# Side-chain swaps in an antibody against a DUF3303 protein

A helical tyrosine, touched by two heavy-chain loops of the starting antibody, stood out among the aromatic residues of this binding site. The target was a DUF3303 domain-containing protein from Burkholderiaceae, and the binder was an antibody Fv.

Target sequence: MTKLWMLNIQGPDDVVAAPSKEDADKVASAFNAYWSAYLAKQRAQSVADGRNPDHWPTVTAVVIEWDGSASEHAESVAKYWPEYAEYLKFDAARTGASS

Starting antibody: VH: EVQLVESGGGLVQPGGSLRLSCAASGFSLTISFMNWVRQAPGKGLEWVGEILFAVKYITTHYAESVKGRFTISRDDSKNSLYLQMNSLKTEDTAVYYCARIDPFASLLTDDDEDSDPWGQGTTVTVSS VL: DIVMTQTPLSLSVTPGQPASISCKSSQSVVDVFGITLLNWVLQKPGQSPQRLIYEVSNRASGVPDRFSGSGSGTDFTLKISRVEAEDVGVYYCMQNYLKPTFGQGTKLEIK

This is the structural model for those sequences.
């Protein structure tokens, strides 16, 4: 039996079924890099506005095994996965600043 | 092809309201940083506000000159961005552009830097 | 807000001659990846703005190599090695590190 996988998005408290473990791992990595950068920008903007930067939450994708039915998994992949796959466009390794 | 098309401009009296629309095609608003920028007659570019889309977090920021009067929103089903302008003043007279100004554009695998498009603009005239 | 200051505000150039535009930011525009988020935008007569240079020195697609950007810290420069008639318009520097802000613009004209 092939195991089924999902992303658990800590912060907004979302779950998204993934087409494979490999896809889940790649998207989770890109998602976490993007959200780290996004929240750093929001914290910097808060400082510039004279607001407390520490009120921003953390947002983290974790890859875990799917615990529902295979039909529910397939439905979740079809409905939600395309949006999350967009995070693969983000490639933090392409920065010129990394040494 | 990536495009932005603004609409909804027109002539309005001081204190009136208008709603501008910006239809996006060729890309999704899912992780985009969308902005409204305006240009008064004979003047330079002035940032109006931004809306940031990232998963269920939607964050808006506004220039001080429009804060409390203008509201940016989106409709994902129409892939569209809106600018609701209330309590309009004569100094709001300008061409209004929508633009994707994305601080992460060079970090996206889409190599087309023209993916930070500007629309053609829509004219708002606030006059008695 | 980050203030962007351009000089000169107007520039009249004989075709084939170089042009140079300065931009200063009131504070750092470097993000957490060490990327300097400084851009140049061109608005040709009767047209909407279009991005010319991003991240200080990278030309946007279709921008001729006679355009170059440079700078560090808070001081940035746009250079045109040989001005052509099609280069007329208003040039803005813009930062997109925080809330986007624009310089006052530099109008380039042909003598």
């Amino acid at each position: 039996m092939t195991k089924l996988w999902m992303l658990n998005i800590q912060g907004p408290d979302d779950v998204v079924a993934a087409p494979s473990k490999e896809d889940a791992d790649k998207v989770a990595s890109a998602f976490n890099a993007y959200w780290s950068a996004y929240l750093a920008k929001q914290r910097a903007q808060s400082v510039a506005d004279g607001r407390n930067p520490d009120h921003w939450p953390t947002v983290t994708a974790v890859v875990i095994e799917w615990d529902g039915s295979a039909s529910e998994h397939a439905e979740s992949v079809a409905k939600y996965w395309p949006e999350y796959a967009e995070y693969l466009k983000f490639d933090a390794a392409r920065t010129g600043a990394s040494s | 092809e990536v495009q932005l098309v603004e609409s909804g401009g027109g002539l309005v009296q001081p204190g009136g309201s208008l709603r501008l629309s910006c239809a996006a095609s060729g890309f999704s608003l899912t992780i985009s940083f969308m902005n409204w920028v305006r240009q008064a007659p004979g003047k330079g570019l002035e940032w109006v506000g931004e809306i940031l889309f990232a998963v269920k977090y939607i964050t808006t920021h506004y220039a001080e000159s429009v804060k409390g009067r203008f509201t940016i929103s989106r409709d994902d089903s129409k892939n569209s961005l809106y600018l609701q302008m209330n309590s309009l003043k004569t100094e709001d007279t300008a061409v209004y552009y929508c633009a994707r100004i994305d601080p992460f554009a060079s970090l996206l695998t889409d190599d087309d830097e023209d993916s930070d498009p500007w629309g053609q603009g829509t004219t708002v005239t606030v006059s008695s | 807000d980050i203030v962007m200051t351009q000089t000169p505000l107007s520039l009249s150039v004989t075709p084939g001659q170089p042009a140079s535009i300065s931009c200063k930011s009131s504070q750092s525009v470097v993000d957490v990846f060490g990327i300097t988020l400084l851009n140049w935008v061109l608005q040709k007569p009767g047209q909407s703005p279009q991005r010319l240079i991003y991240e200080v020195s990278n030309r946007a697609s279709g921008v001729p190599d006679r355009f170059s950007g440079s700078g560090s810290g808070t001081d940035f420069t746009l250079k045109i090695s040989r001005v052509e008639a099609e280069d007329v318009g208003v040039y803005y520097c813009m930062q997109n590190y925080l809330k986007p802000t624009f310089g006052q613009g530099t109008k380039l004209e042909i003598k």

All structures and effects described here were model predictions, untested by experiment. Each design was compared with the parent sequence, the best one found up to that point. Antibody residues are labelled heavy or light and numbered sequentially along each chain.

## Heavy phenylalanine 104 to leucine and leucine 107 to lysine

Owing to these two CDR-H3 swaps, the predicted complex weakened. Heavy Phe104 had rested against target Tyr34, Ala37, Tyr38 and Phe90. Heavy Leu107 had touched target Phe90 and Thr95 and shared a backbone hydrogen bond with Asp91. The variant could not be placed reliably, and this design alone could not separate the two effects.

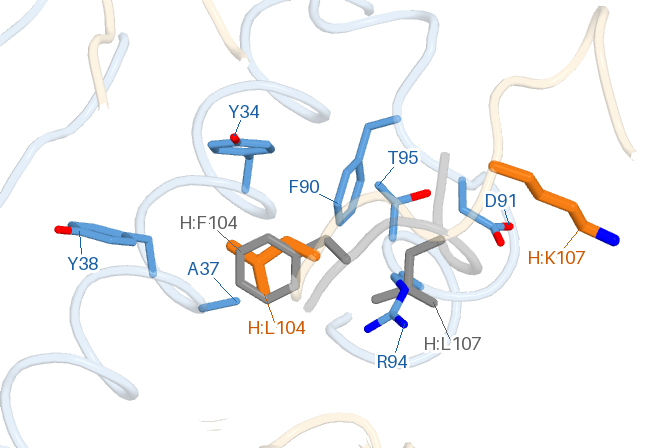
Heavy phenylalanine 104 to leucine and leucine 107 to lysine, with old side chains gray, new ones orange, and target residues including Tyr34, Phe90 and Asp91 blue. These views use one predicted model apiece and draw its polar contacts as dashes; the text counts only contacts that most of the models share.

## Heavy phenylalanine 104 to leucine

When it came to leucine at heavy 104 alone, modelled binding got worse. No dependable pose emerged. Leucine is hydrophobic too, but it probably could not cover the target's aromatic patch as a broad, flat ring had.

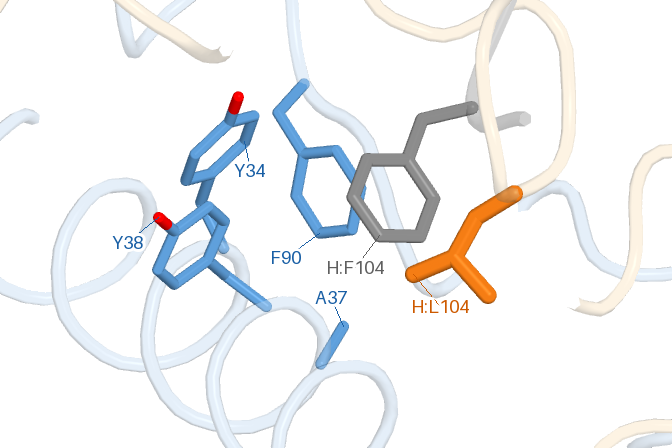
Heavy phenylalanine 104 to leucine, laid onto the earlier pose beside target Tyr34, Ala37, Tyr38 and Phe90.

## Heavy threonine 109 to serine

Relative to the parent sequence, this CDR-H3 swap made the antibody a poorer predicted binder. Heavy Thr109 had lain against target Lys89 and Asp91, with a backbone hydrogen bond to Lys89. Serine lacks a methyl group that may have helped packing or loop shape, though the new pose was too uncertain to tell.

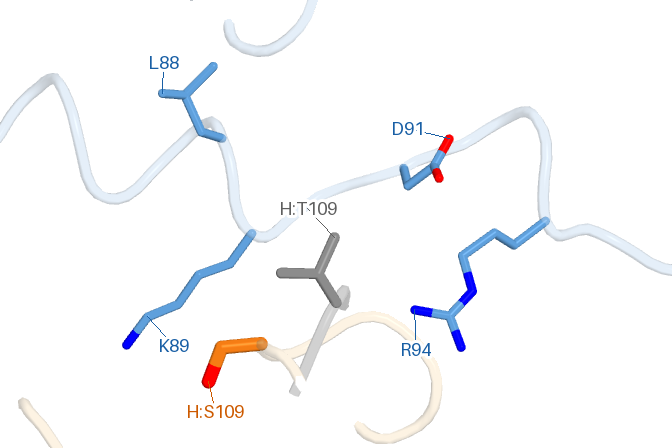
Heavy threonine 109 to serine, laid onto the earlier pose near target Lys89 and Asp91.

## Heavy alanine 54 to phenylalanine and proline 103 to lysine

As a result of this pair, a great deal of predicted affinity was lost. Heavy Ala54 in CDR-H2 had sat against target Trp35 and Tyr38, while heavy Pro103 in CDR-H3 had only grazed target Lys41. The swaps added bulk to one loop and positive charge to the other, but neither could be singled out, and there was no trustworthy structure to inspect.

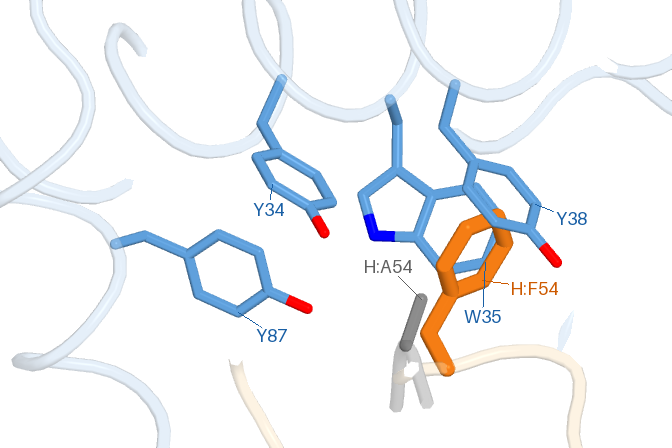
Heavy alanine 54 to phenylalanine, laid onto the earlier pose near target Trp35 and Tyr38.

## Heavy phenylalanine 104 to aspartate

The effect of this swap on computed binding, judged against the parent sequence, was neutral. Heavy Asp104 gave up the ring's contacts and formed a salt bridge with target Arg94, while a few contacts changed elsewhere. The charge pair plausibly made up for lost packing, which leucine had no way to do. The swap was not kept.

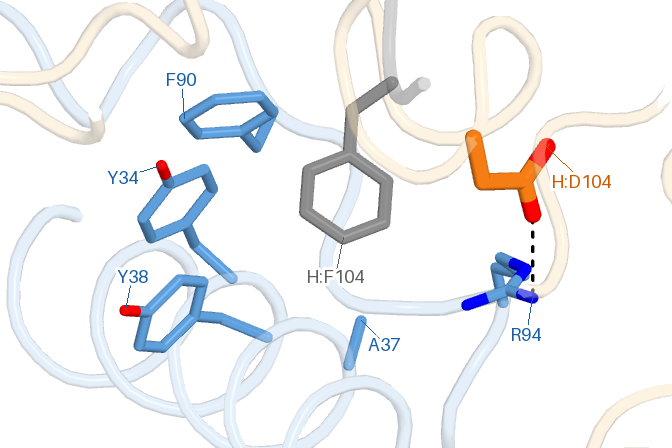
Heavy phenylalanine 104 to aspartate, with target Tyr34, Tyr38, Phe90 and Arg94.

## Heavy proline 103 to asparagine and threonine 109 to asparagine

With both asparagines in place, the modelled complex held about as well as before. Heavy Asn103, like the proline, only brushed target Lys41. Heavy Asn109 kept the backbone bond to target Lys89 and added side-chain hydrogen bonds to the backbone of Leu88 and Lys89, but stopped packing against Asp91. Such bonds compete with water, which may explain the lack of net gain. The parent sequence stayed.

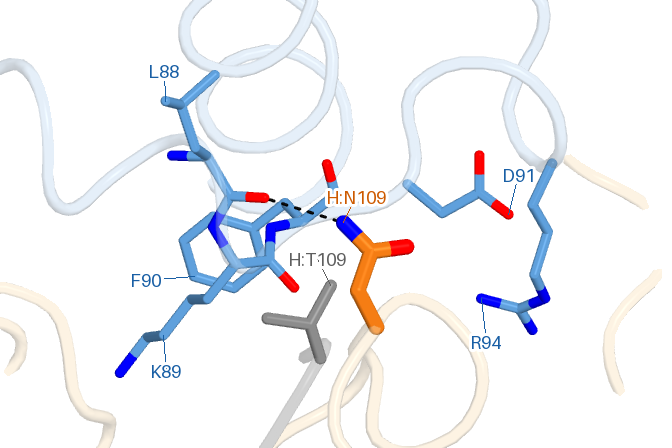
Heavy threonine 109 to asparagine, with target Leu88, Lys89 and Asp91.

## Light lysine 99 to glutamate

When it came to this charge reversal in CDR-L3, predicted binding got worse. Light Lys99 had contacted target Gln45 and formed a salt bridge with Asp49. The variant had no reliable pose, but repulsion between the two acidic side chains was a reasonable explanation.

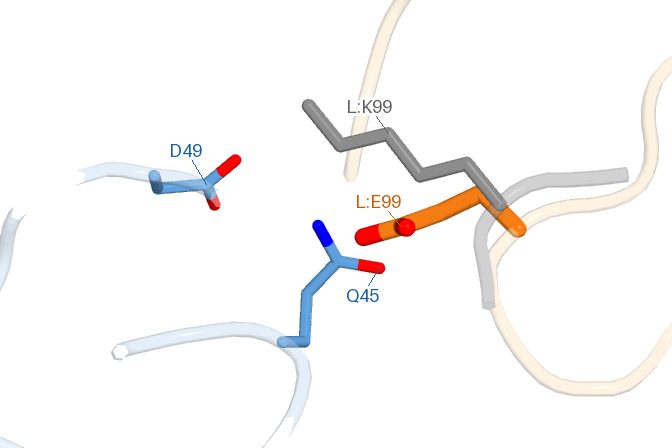
Light lysine 99 to glutamate, laid onto the earlier pose beside target Gln45 and Asp49.

## Heavy proline 103 to isoleucine and leucine 108 to glutamate

Relative to the parent sequence, these swaps made the antibody a better predicted binder, and both were carried forward. In a shifted pose, heavy Ile103 packed against target Ala37 and Tyr38, and its backbone bonded to Arg94. Heavy Leu108 had contacted target Lys89, Phe90 and Arg94, whereas the glutamate found no steady partner. A hydrophobic side chain at heavy 103 seemed to suit the helix face, although neither swap was tried alone.

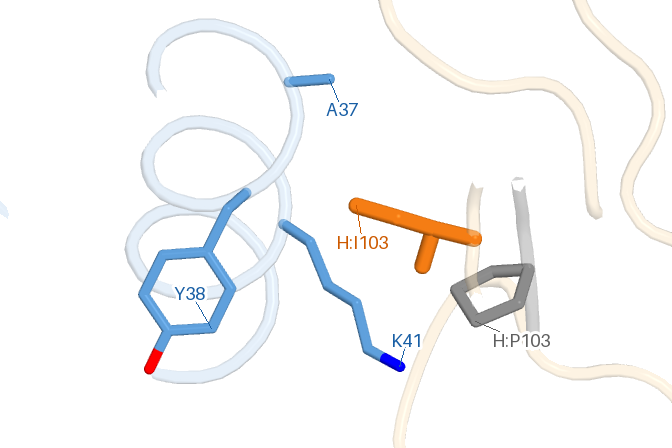
Heavy proline 103 to isoleucine, with target Ala37, Tyr38 and Lys41.

## Heavy leucine 52 to glutamine and light lysine 99 to asparagine

As a result of these swaps, predicted affinity was neither gained nor lost, and they were set aside. Heavy Leu52 in CDR-H2 had leaned on target Trp35 and Tyr38. The pose moved, and the glutamine met Tyr34 and Tyr38, hydrogen bonding to the former. Light Asn99 traded the salt bridge with target Asp49 for another hydrogen bond to Gln45. Gains and losses may have cancelled.

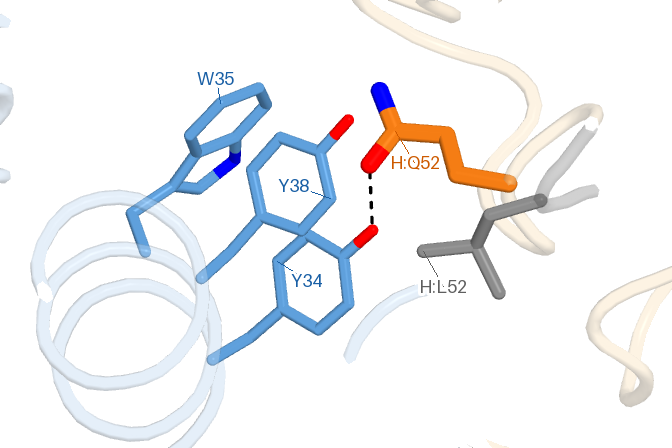
Heavy leucine 52 to glutamine near target Tyr34, Trp35 and Tyr38, with the old binder laid onto the new pose.

## Heavy alanine 54 to proline and light phenylalanine 33 to aspartate

The effect of this pair on modelled binding was a reduction. Heavy Pro54 lost alanine's contact with target Trp35. Light Phe33 in CDR-L1 had covered target Ser36, Ala37 and Thr95, but aspartate scarcely reached Ala37. Either loss of packing could have been responsible.

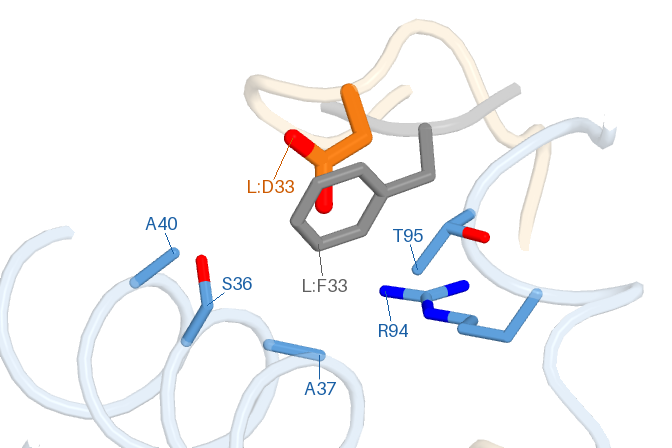
Light phenylalanine 33 to aspartate, with target Ser36, Ala37 and Thr95.

## Heavy leucine 52 to glutamine

Owing to this swap alone, the predicted complex weakened. Heavy Gln52 left target Trp35 and hydrogen bonded to Tyr38. As the pose shifted, heavy Phe53 gained aromatic contacts, but heavy Ile31, Val55 and Ile103 each lost packing. In this background, the new bond apparently did not repay the rearrangement.

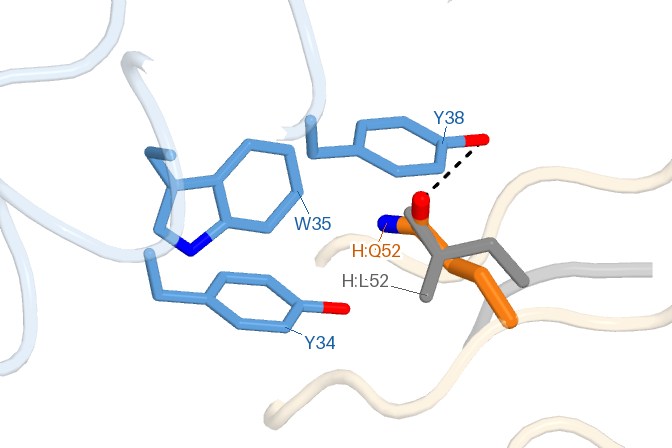
Heavy leucine 52 to glutamine, with target Tyr34, Trp35 and Tyr38.

## Heavy leucine 52 to methionine and aspartate 102 to tyrosine

When it came to these swaps, computed binding got far worse. Heavy Leu52 had packed against target Trp35 and Tyr38, and heavy Asp102 in CDR-H3 had lightly touched target Tyr34 and Phe90. With no credible pose for the variant, the contacts did not explain the drop.

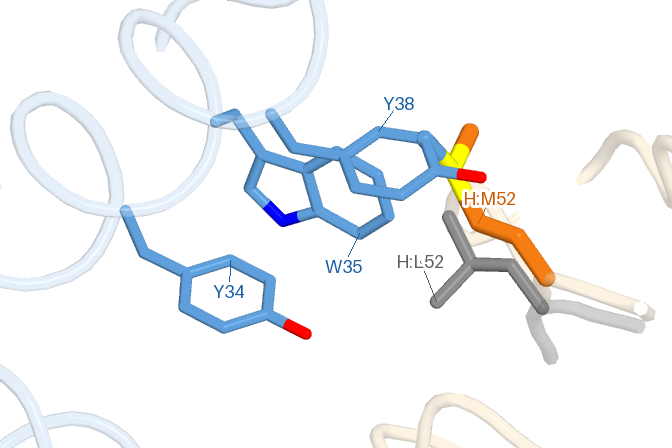
Heavy leucine 52 to methionine, with target Tyr34, Trp35 and Tyr38.

## Heavy phenylalanine 33 to leucine and alanine 54 to phenylalanine

Relative to the parent sequence, this pair made the antibody a better predicted binder, and both swaps were kept. Heavy Phe54 reached beyond target Trp35 to Phe31 and Tyr87, joining a cluster of rings. In CDR-H1, heavy Phe33 had pressed on target Tyr38 and Lys41, while leucine only skimmed Tyr34 and Lys41.

Heavy Phe54 had earlier appeared in a much poorer design alongside heavy Lys103, so its value probably depended on the surrounding sequence.

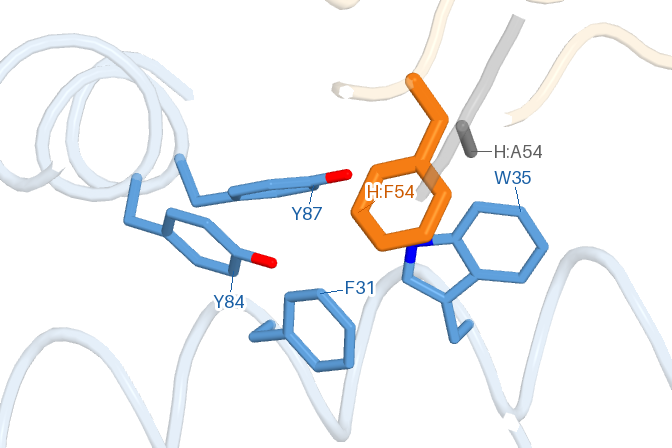
Heavy alanine 54 to phenylalanine, with target Phe31, Trp35, Tyr84 and Tyr87.

## Light aspartate 31 to tryptophan

As a result of this CDR-L1 swap, much predicted affinity was lost. Light Asp31 had made no lasting target contact, and tryptophan reached target Ala37. Although other contacts appeared too, heavy Glu50 lost its salt bridge with target Lys41, and light Val32 parted from target Ala40. The bulky ring may have disturbed more than it contributed.

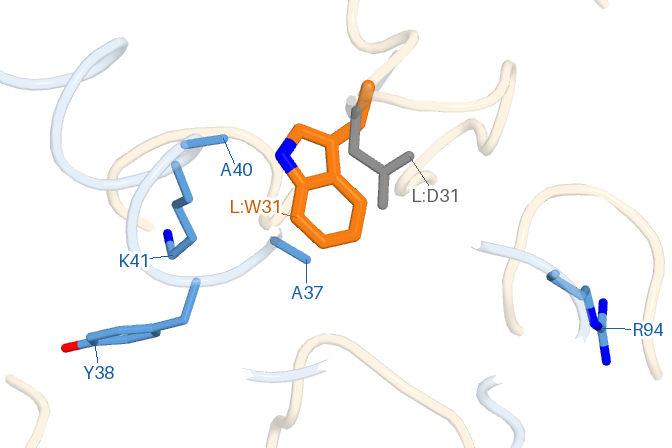
Light aspartate 31 to tryptophan, with target Ala37, Ala40 and Lys41.

## Heavy leucine 52 to glutamine, alongside heavy Leu33 and Phe54

The effect of this swap on predicted binding, judged against the parent sequence, was an improvement, and it was kept. Heavy Gln52 preserved leucine's packing against target Trp35 and Tyr38 and turned the Tyr34 contact into a hydrogen bond. Heavy Thr30, Phe54 and Val55 gained contacts with target Glu83, Ile9 and Pro12, respectively, although salt bridges to target Lys41 and Asp14 disappeared.

The same swap had hurt before heavy Leu33 and Phe54 arrived. That pair may have let glutamine form its bond without giving up target Trp35.

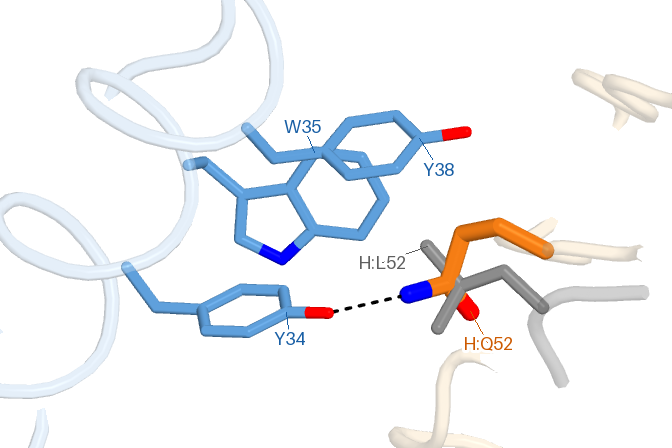
Heavy leucine 52 to glutamine, beside target Tyr34, Trp35 and Tyr38.

## The final sequence

The best design overall carried five heavy-chain swaps: phenylalanine 33 to leucine, leucine 52 to glutamine, alanine 54 to phenylalanine, proline 103 to isoleucine and leucine 108 to glutamate. It was predicted to bind far better than the starting antibody, with moderate confidence in the modelled interface.

Final antibody: VH: EVQLVESGGGLVQPGGSLRLSCAASGFSLTISLMNWVRQAPGKGLEWVGEIQFFVKYITTHYAESVKGRFTISRDDSKNSLYLQMNSLKTEDTAVYYCARIDIFASLETDDDEDSDPWGQGTTVTVSS VL: DIVMTQTPLSLSVTPGQPASISCKSSQSVVDVFGITLLNWVLQKPGQSPQRLIYEVSNRASGVPDRFSGSGSGTDFTLKISRVEAEDVGVYYCMQNYLKPTFGQGTKLEIK

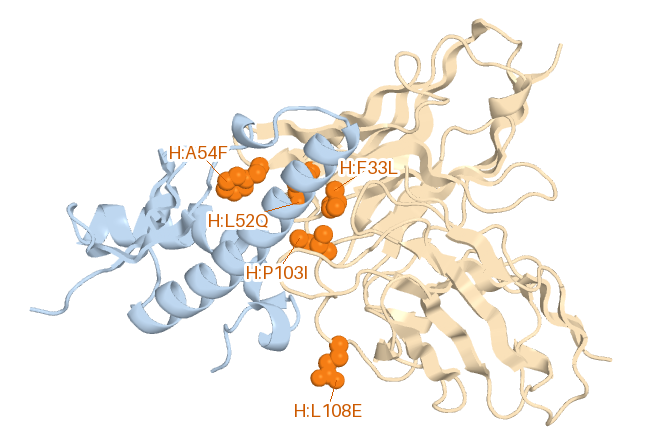
The whole final complex, with the target pale blue, the antibody pale orange and the changed side chains as orange spheres.

## What this target wanted from a binder

The predictions favored hydrophobic coverage of the target helix bearing Tyr34, Trp35, Ala37 and Tyr38. In the best design, this came largely from an aromatic ring at heavy 54, a branched aliphatic side chain at heavy 103 and phenylalanine at heavy 104, though the first two arrived with partner swaps. Aspartate at heavy 104, paired with target Arg94, was an even trade in the starting sequence. Glutamine at heavy 52, bonded to target Tyr34, helped only once heavy Leu33 and Phe54 were present.

Around that core, the favored designs kept CDR-H3 backbone bonds near target Lys89 and Asp91, a ring at light 33, and lysine at light 99 beside target Gln45.

The predictions argued against leucine at heavy 104, serine at heavy 109, glutamate at light 99 and tryptophan at light 31. Lysine at heavy 103 or 107, proline at heavy 54, methionine at heavy 52, tyrosine at heavy 102 and aspartate at light 33 appeared only in losing pairs, so the case against each was less certain.